Side-chain substitutions in an antibody Fv modelled against ribonuclease Sa3

The target is guanyl-specific ribonuclease Sa3 from Pseudomonadota, an RNA-cleaving enzyme. The binder is an antibody Fv, with each chain numbered sequentially from its first residue.

Target sequence: MFWTGLVPSGSELRRALFKLGLATALASGLATVPALAKPPAAVEQAVALARLPAEAQTMHQLILGGGPFPYAKDGSVFGNFERRLPPRPRGQYREYTVTTPGARNRGARRIVCGGLPPTRPETCFYTDDHYASFRRIEP

Starting Fv: VH: QVQLVQSGAEVKKPGSSVKVSCKASGGSISSSVVIYSWVRQAPGQGLEWMGGILLGFGKTNYAQKFQGRVTITADESTSTAYMELSSLRSEDTAVYYCARFDILRKMIVWGQGTTVTVSS VL: DIQMTQSPSSVSTSVGDRVTITCRASQDVINLLAWYQQKPGKAPKLLIYDASTLQSGVPSRFSGSGSGTDFTLTISTLQPEDFATYYCQQNYKAVRTFGGGTKVDIK

Predicted structure:
Amino acid sequence: MFWTGLVPSGSELRRALFKLGLATALASGLATVPALAKPPAAVEQAVALARLPAEAQTMHQLILGGGPFPYAKDGSVFGNFERRLPPRPRGQYREYTVTTPGARNRGARRIVCGGLPPTRPETCFYTDDHYASFRRIEP
Amino acid sequence: QVQLVQSGAEVKKPGSSVKVSCKASGGSISSSVVIYSWVRQAPGQGLEWMGGILLGFGKTNYAQKFQGRVTITADESTSTAYMELSSLRSEDTAVYYCARFDILRKMIVWGQGTTVTVSS
Amino acid sequence: DIQMTQSPSSVSTSVGDRVTITCRASQDVINLLAWYQQKPGKAPKLLIYDASTLQSGVPSRFSGSGSGTDFTLTISTLQPEDFATYYCQQNYKAVRTFGGGTKVDIK
């Protein structure tokens, strides 16, 4: 029972859907799965390390070497609160700044790596839009 | 293997400056990021990190104690790092080491040390 | 600058003993801590990096442990060549810092 007639937005329609929709999700296995906010959706693509900007390649070397890091926030825990990355135990994602030439601040470029220890990450991701989307780095 | 050779011992008067060189030779050119660090040790004392230069970024960093008195540079064309310490005092009498750290290989090589004596 | 507090400052000990040296950082350095050995008149020698990883050629009687702010170097069975001064160094910040050193002497 899937009505597209949610339109009226009126409180009546919301109440009706509330009464109706409660159980049906179970039978269809459809559920209704609101799990759409999936972290995997933000990591749909991969990118070779060699194709990233030179600043990203340099930061990747620093991560593997354990620093030193140019910015105070480099190496700090990344919470993944918006679940754009695959889930990991708390503290196992760390963020690093990729220098943007000409920027007067940290810019929007980051690498986020998961796994322990931080110098041997299991996977790393690149963003150039301040954590809004990521591409998986292939070394 | 990379080797580091430092300039020879120096005797200096208070208020003057000293510039110590550290020339790297051997090894292969790499895309690895390299750090040159300068570490000193006064007679009977512990190791004291003074500063370093991160060649991949060209960025220098200095320990707060030496900020304003130390200048670290590198000439990549000659594979040589330099440390200059100004406004010398008797407590600057020490052995000065350079060290080259290859970040990806996790390898560090030390120079032989340069003795700087500051006396009137 | 991150301060590194190393203890004890010295220890008198015998060949065959277990030696434990501690190092405390003034702030979280993750696992980015190194241990160095230095003998008189020589440059320091790297023993352990990333808190617990032995450098190539370092005997297995040396081990490192810890993370965050508290770190330990252990020599399980002291040998004659292990009488030296030991230093920790944090490598987390661009401004590196050494501990004050621990001199391991013959009793």

The site runs from a helix bearing target T58, Q61, L62, L64 and G65 into a loop spanning G66 to S76, with R94 and P117 to T119 nearby. At the start, VH lies mainly along the helix and VL along the loop, and both reach P68. Below, binder residues are marked VH or VL, and unmarked residues belong to the target. Each mutant is compared with the parent sequence, the best design up to that point. Every structure and outcome here comes from computer prediction, with no laboratory measurement behind it.

1. With VH S31D and VL N91D, the modelled interface deteriorates sharply. In the parent sequence, VH S31 in CDR-H1 makes a backbone hydrogen bond to Q61, and VL N91 in CDR-L3 grazes G66. The mutant has no reliably predicted binding position. Placing carboxylates beside this uncharged stretch may be costly, but neither substitution can be blamed individually, and both are discarded.

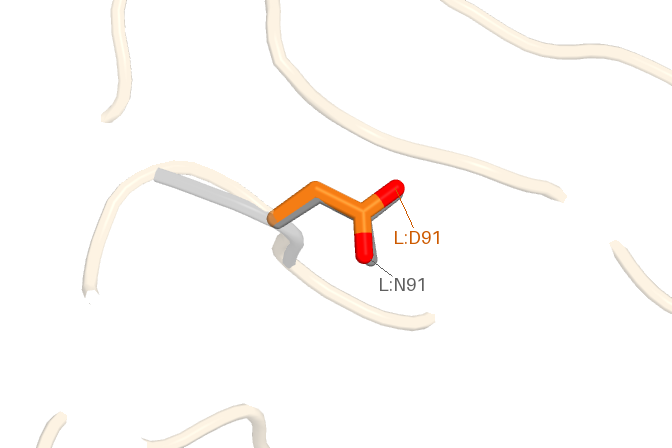
VL N91D laid onto the parent's pose, with the old side chain gray and the new one orange; target residues, blue in these close-ups, are too distant to appear here. Here and below, any dashes link polar atoms that lie close in one sampled model; the description keeps to bonds found in a majority of the models.

2. VH L54Y, in CDR-H2, makes the modelled interaction much stronger. Leucine rests against L62; tyrosine keeps that contact, reaches P68 and P70, and hydrogen-bonds to the P68 backbone. Aromatic rings sit well against prolines, and the hydroxyl offers a polar anchor that leucine lacks, which together probably explain the gain. VL Y92 also acquires contacts with F69 and G75. This mutant becomes the parent sequence.

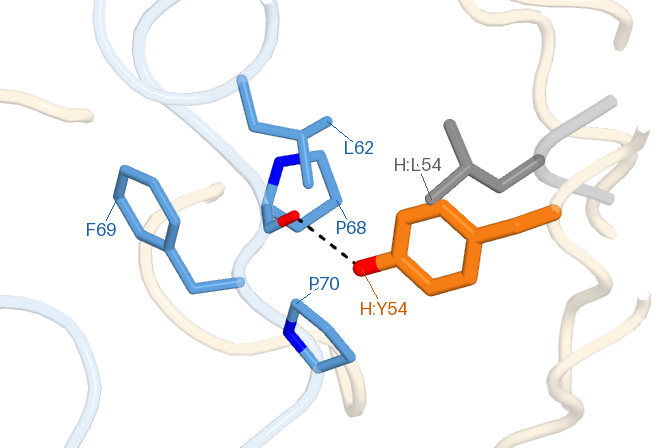
VH L54Y with target L62, P68, F69 and P70.

3. The predicted effect of VH G56V with VH F101Q is positive. The valine, in CDR-H2, brushes T58 where glycine had no lasting contact, while the glutamine, in CDR-H3, gives up phenylalanine's slight contact with G67. Elsewhere, VH V33 meets T58 and VH K106 bonds to the L64 backbone, although VL loses backbone bonds to D74 and G75. A better fit along the helix is plausible, but the credit cannot be divided. Both substitutions are carried forward.

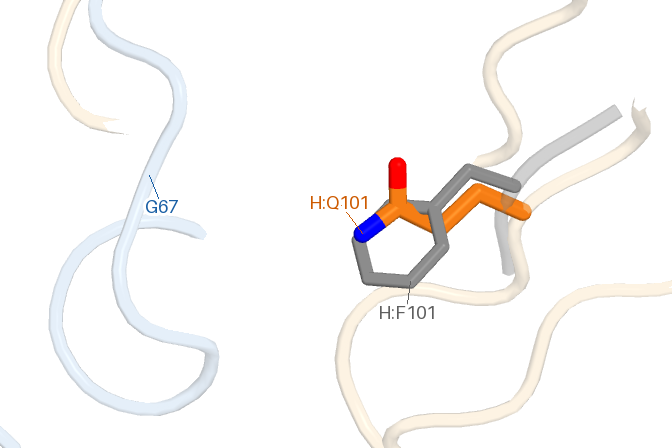
VH F101Q with target G67.

4. VH F57Y leaves computed binding essentially unchanged. Either ring at this CDR-H2 position lies against T58, and the added hydroxyl finds no hydrogen-bond partner on the target, so it appears to be tolerated without contributing. The parent sequence keeps phenylalanine.

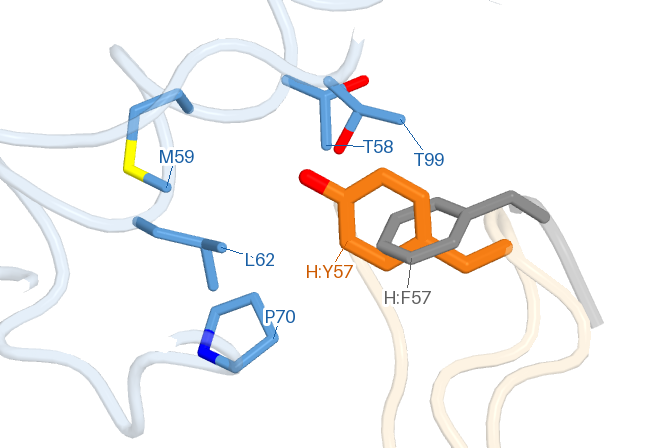
VH F57Y with target T58, M59, L62, P70 and T99.

5. On the reversion VH Y54L, computed binding goes down steeply. Tyrosine lies against L62 and P68 and bonds to the P68 backbone, whereas leucine only skims L62. VH K59 also loses P70, and new contacts between VL D50 and T119 do not compensate. Mirroring mutant 2, this suggests that the position needs more than hydrophobicity. Tyrosine stays.

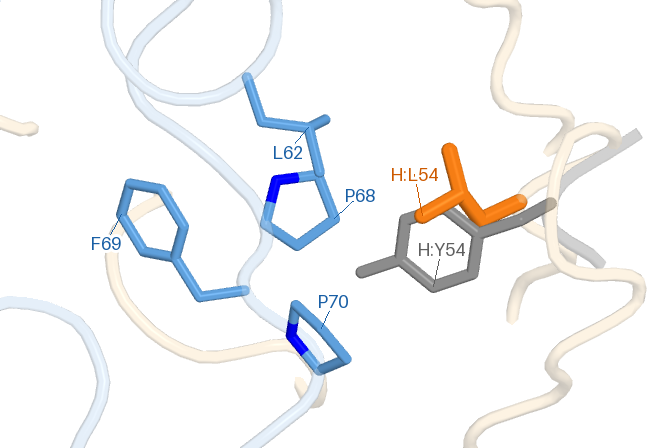
VH Y54L with target L62, P68, F69 and P70.

6. Combining VH Y54T with VL N91I has a strongly negative predicted effect. Threonine retains only a faint contact with P68, without tyrosine's backbone bond or its contact with L62. Isoleucine grazes G66 alone, where asparagine also brushed G67 and P68, and the Fv shifts on the target. Threonine's hydroxyl is probably on too short a side chain to replace tyrosine's, though the isoleucine may share the blame. Neither is kept.

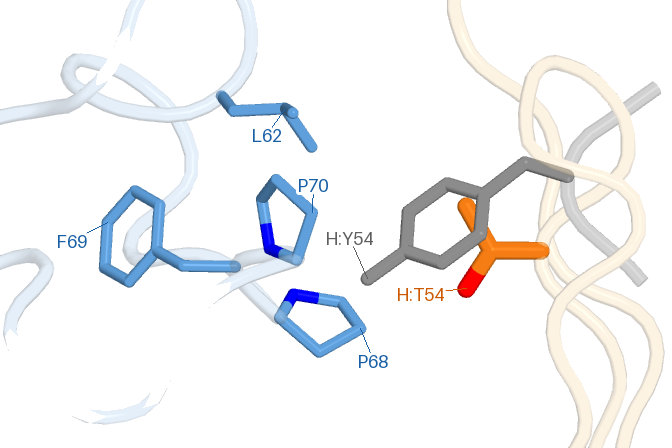
VH Y54T with target L62, P68, F69 and P70.

7. VL I30W, in CDR-L1, makes the modelled interaction much weaker. Isoleucine lies against R94, and tryptophan touches both R94 and P118. Across the interface, however, VH V33 loses its backbone bond to Q61 and VH K106 loses its hold on L64 and G65. The bulky indole seems to gain local contact at the expense of how VH sits on the helix, and isoleucine is retained.

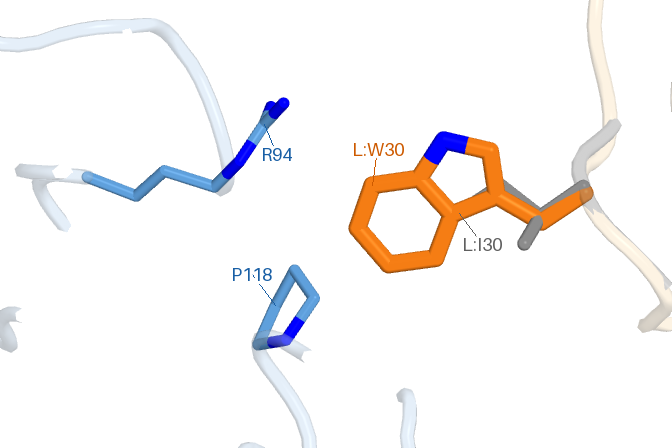
VL I30W with target R94 and P118, the parent laid onto the mutant's pose.

8. With VH I103F and VL N91S, computed binding goes down by a large margin. In the parent sequence, VH I103 in CDR-H3 nestles against L62 and G65, and VL N91 lightly touches G66, G67 and P68. The mutant cannot be placed on the target with confidence. A phenyl ring may be too large so near the helix backbone, but the serine's effect is not separated from it. Both are dropped.

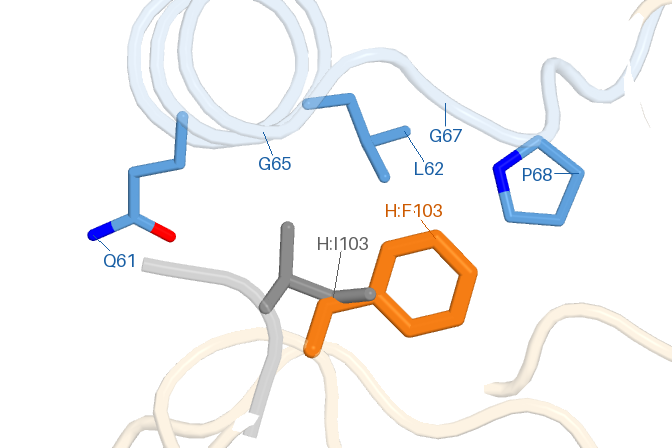
VH I103F with target Q61, L62, G65, G67 and P68.

9. After VL Y92M, in CDR-L3, the modelled interface is about as good as before. Methionine preserves the main-chain hydrogen bond with F69 and the contacts with F69 and G75, but gives up tyrosine's contact and backbone bond with D74. Meanwhile VL I30 picks up G75. The D74 bond therefore looks dispensable when a large hydrophobic side chain still covers the loop. The parent sequence is unchanged.

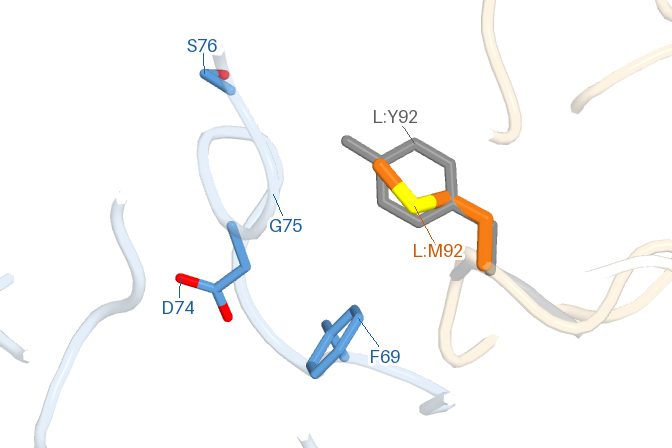
VL Y92M with target F69, D74, G75 and S76.

10. With VH I103V and VL N91T, the modelled interface improves. Valine meets L62 and G65 just as isoleucine does, and threonine grazes G66, G67 and P68 just as asparagine does. The contact gained is next door, between VH L104 and L64. Compact side chains may let the Fv settle more snugly, but these nearly identical contacts do not reveal which substitution helps. Both enter the parent sequence.

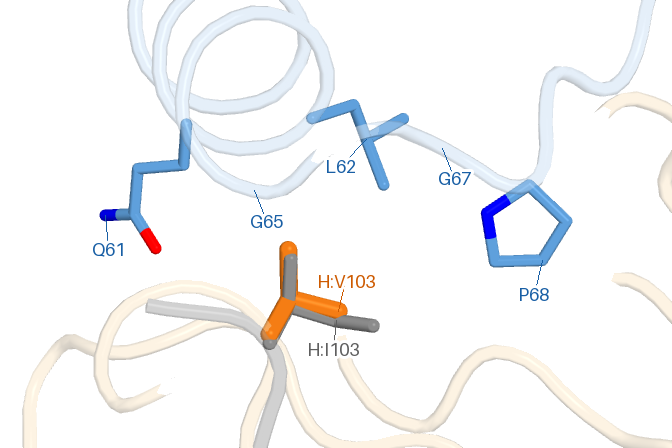
VH I103V with target Q61, L62, G65, G67 and P68.

11. VL L32S, in CDR-L1, has a negative predicted effect. Leucine covers G66 and F69, whereas serine hydrogen-bonds to the G66 backbone and leaves F69. VH V103 also loses G65, and VH K106 moves its backbone bond from L64 to G65. The new polar contact apparently does not repay the lost nonpolar packing, so leucine remains.

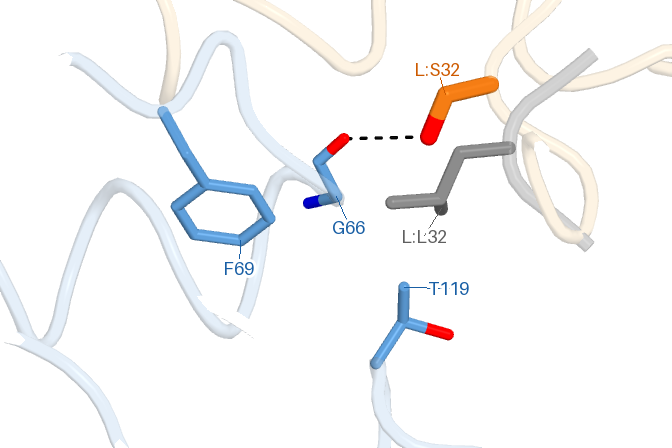
VL L32S with target G66, F69 and T119.

12. When VL T91F is introduced, the modelled interface deteriorates greatly. Threonine sits at the edge of G66, G67 and P68; phenylalanine just reaches P68, and neighbouring VL Y92 loses its packing against D74. These modest changes do not fully explain so large a drop, though the ring may be hard to accommodate within CDR-L3. Threonine is kept.

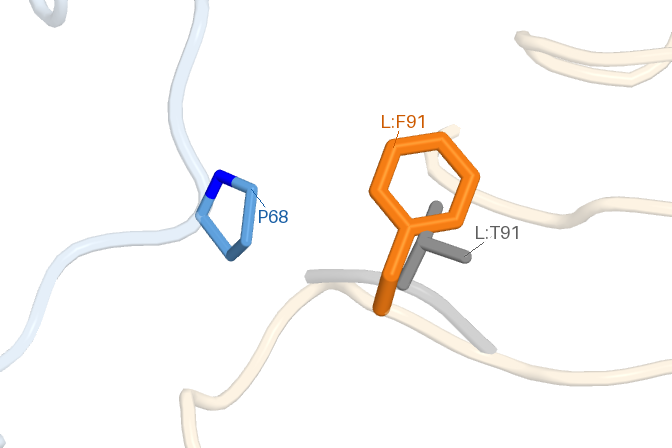
VL T91F with target P68, the parent laid onto the mutant's pose.

13. For VH S31G with VH Y54L, the modelled interaction gets weaker. Glycine maintains serine's backbone hydrogen bond to Q61. Leucine, in contrast, only brushes T58, giving up tyrosine's contacts with L62, P68 and P70 and its bond to the P68 backbone. Given mutant 5, removal of the tyrosine is the likelier cause, although the decline is smaller here. Neither substitution is carried forward.

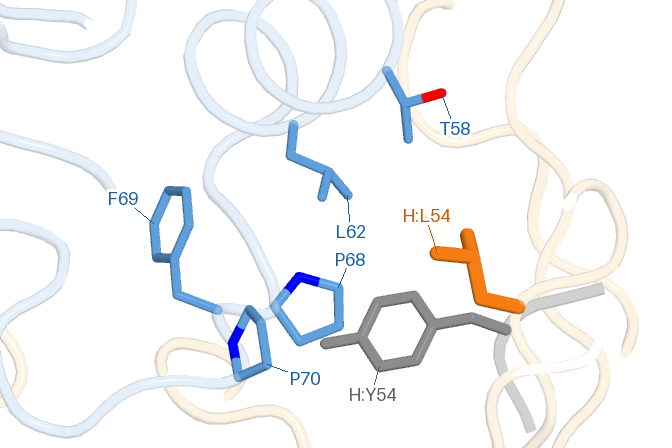
VH Y54L with target T58, L62, P68, F69 and P70.

14. Computed binding goes down with VL I30E and VL Y92K. Isoleucine lies against G75 and R94, but glutamate holds no consistent contact, so no salt bridge to R94 results. Lysine merely skims P68, abandoning tyrosine's contacts with F69, D74 and G75. The Fv moves, and VH S31 and VH V33 lose their bonds to Q61. Charges that seem complementary to R94 and D74 appear, as a pair, to be poor replacements for nonpolar contact. Both are set aside.

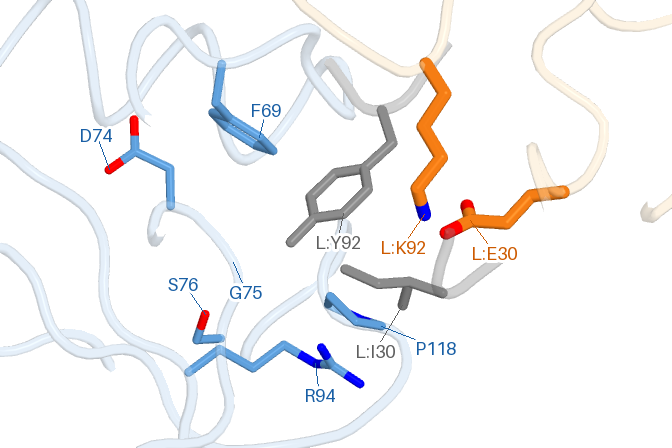
VL Y92K and VL I30E with target F69, D74, G75, S76, R94 and P118.

15. The predicted effect of VH S31G with VL L32D is strongly negative. Glycine now only grazes Q61, without serine's backbone bond, and aspartate has no stable contact in place of leucine's with G66 and F69. The Fv is displaced, with VH V33 leaving Q61 and VH I35 leaving P68. Since glycine preserves the Q61 bond in mutant 13, the aspartate is the likelier cause, perhaps because its charge suits this nonpolar patch poorly. The parent sequence stands.

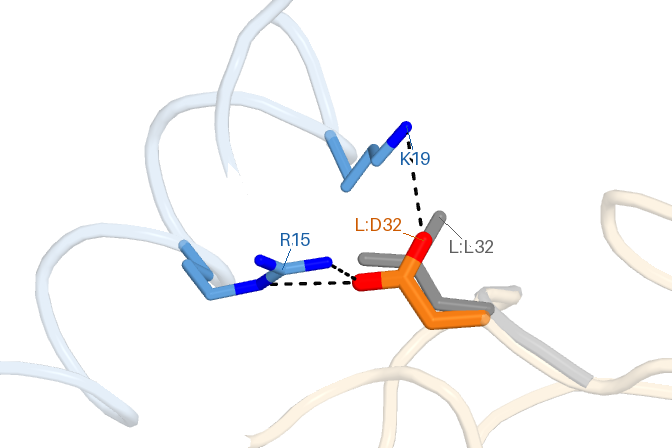
VL L32D with target R15 and K19, the parent laid onto the mutant's pose.

16. With VH S32T and VL L32R, the modelled interaction gets far weaker. Threonine, in CDR-H1, presses on Q61 more fully than serine does. Arginine keeps leucine's contact with G66 and bonds to the backbones of G65, G66 and G67, but loses F69. VH S31 and VH V33 also lose their bonds to Q61. Either substitution could be responsible, although every replacement tried for VL L32 gives up F69 and appears in a poorer design. Neither is adopted.

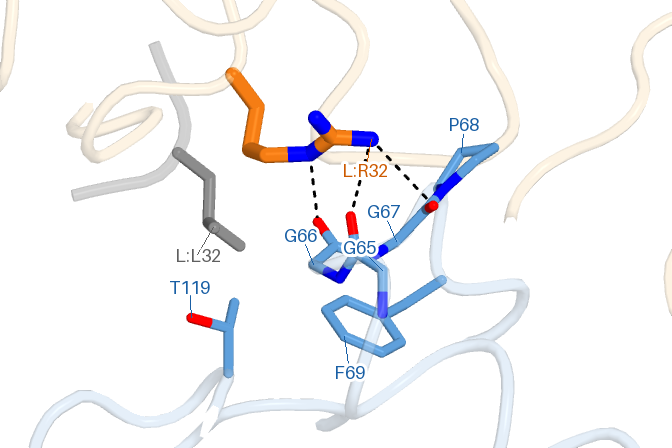
VL L32R with target G65, G66, G67, P68, F69 and T119.

The best design overall is mutant 10, which carries VH L54Y, G56V, F101Q and I103V together with VL N91T. Its interface is confidently predicted, and its computed binding is far better than that of the starting Fv.

Final Fv: VH: QVQLVQSGAEVKKPGSSVKVSCKASGGSISSSVVIYSWVRQAPGQGLEWMGGIYLVFGKTNYAQKFQGRVTITADESTSTAYMELSSLRSEDTAVYYCARQDVLRKMIVWGQGTTVTVSS VL: DIQMTQSPSSVSTSVGDRVTITCRASQDVINLLAWYQQKPGKAPKLLIYDASTLQSGVPSRFSGSGSGTDFTLTISTLQPEDFATYYCQQTYKAVRTFGGGTKVDIK

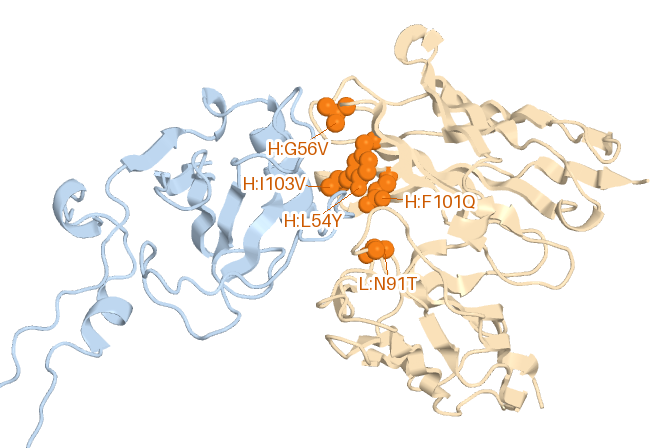
The whole final complex, with the target pale blue, the binder pale orange and the side chains that differ from the start shown as orange spheres.

Against this target, the predictions favor nonpolar packing combined with hydrogen bonds to exposed backbone. The clearest preference is for tyrosine at VH 54, spanning L62, P68 and P70 and bonding to the P68 backbone. Along the helix, the best model uses backbone bonds from VH S31 and VH V33 to Q61, either phenylalanine or tyrosine at VH 57 against T58, aliphatic side chains at VH 103 and 104, and VH K106 reaching the L64 backbone.

On the VL side, the predictions favor leucine at VL 32 over G66 and F69, isoleucine at VL 30 beside G75 and R94, a compact residue such as threonine at VL 91, and tyrosine or methionine at VL 92 with its main chain bonded to F69. They disfavor leucine at VH 54, bulky rings at VL 30 and 91, and polar replacements for VL L32. A ring at VH 103 and new charges at the interface also look unfavorable, though that evidence comes only from paired substitutions. An added contact is a poor trade in these models when it comes at the cost of the hold on Q61, P68 or F69.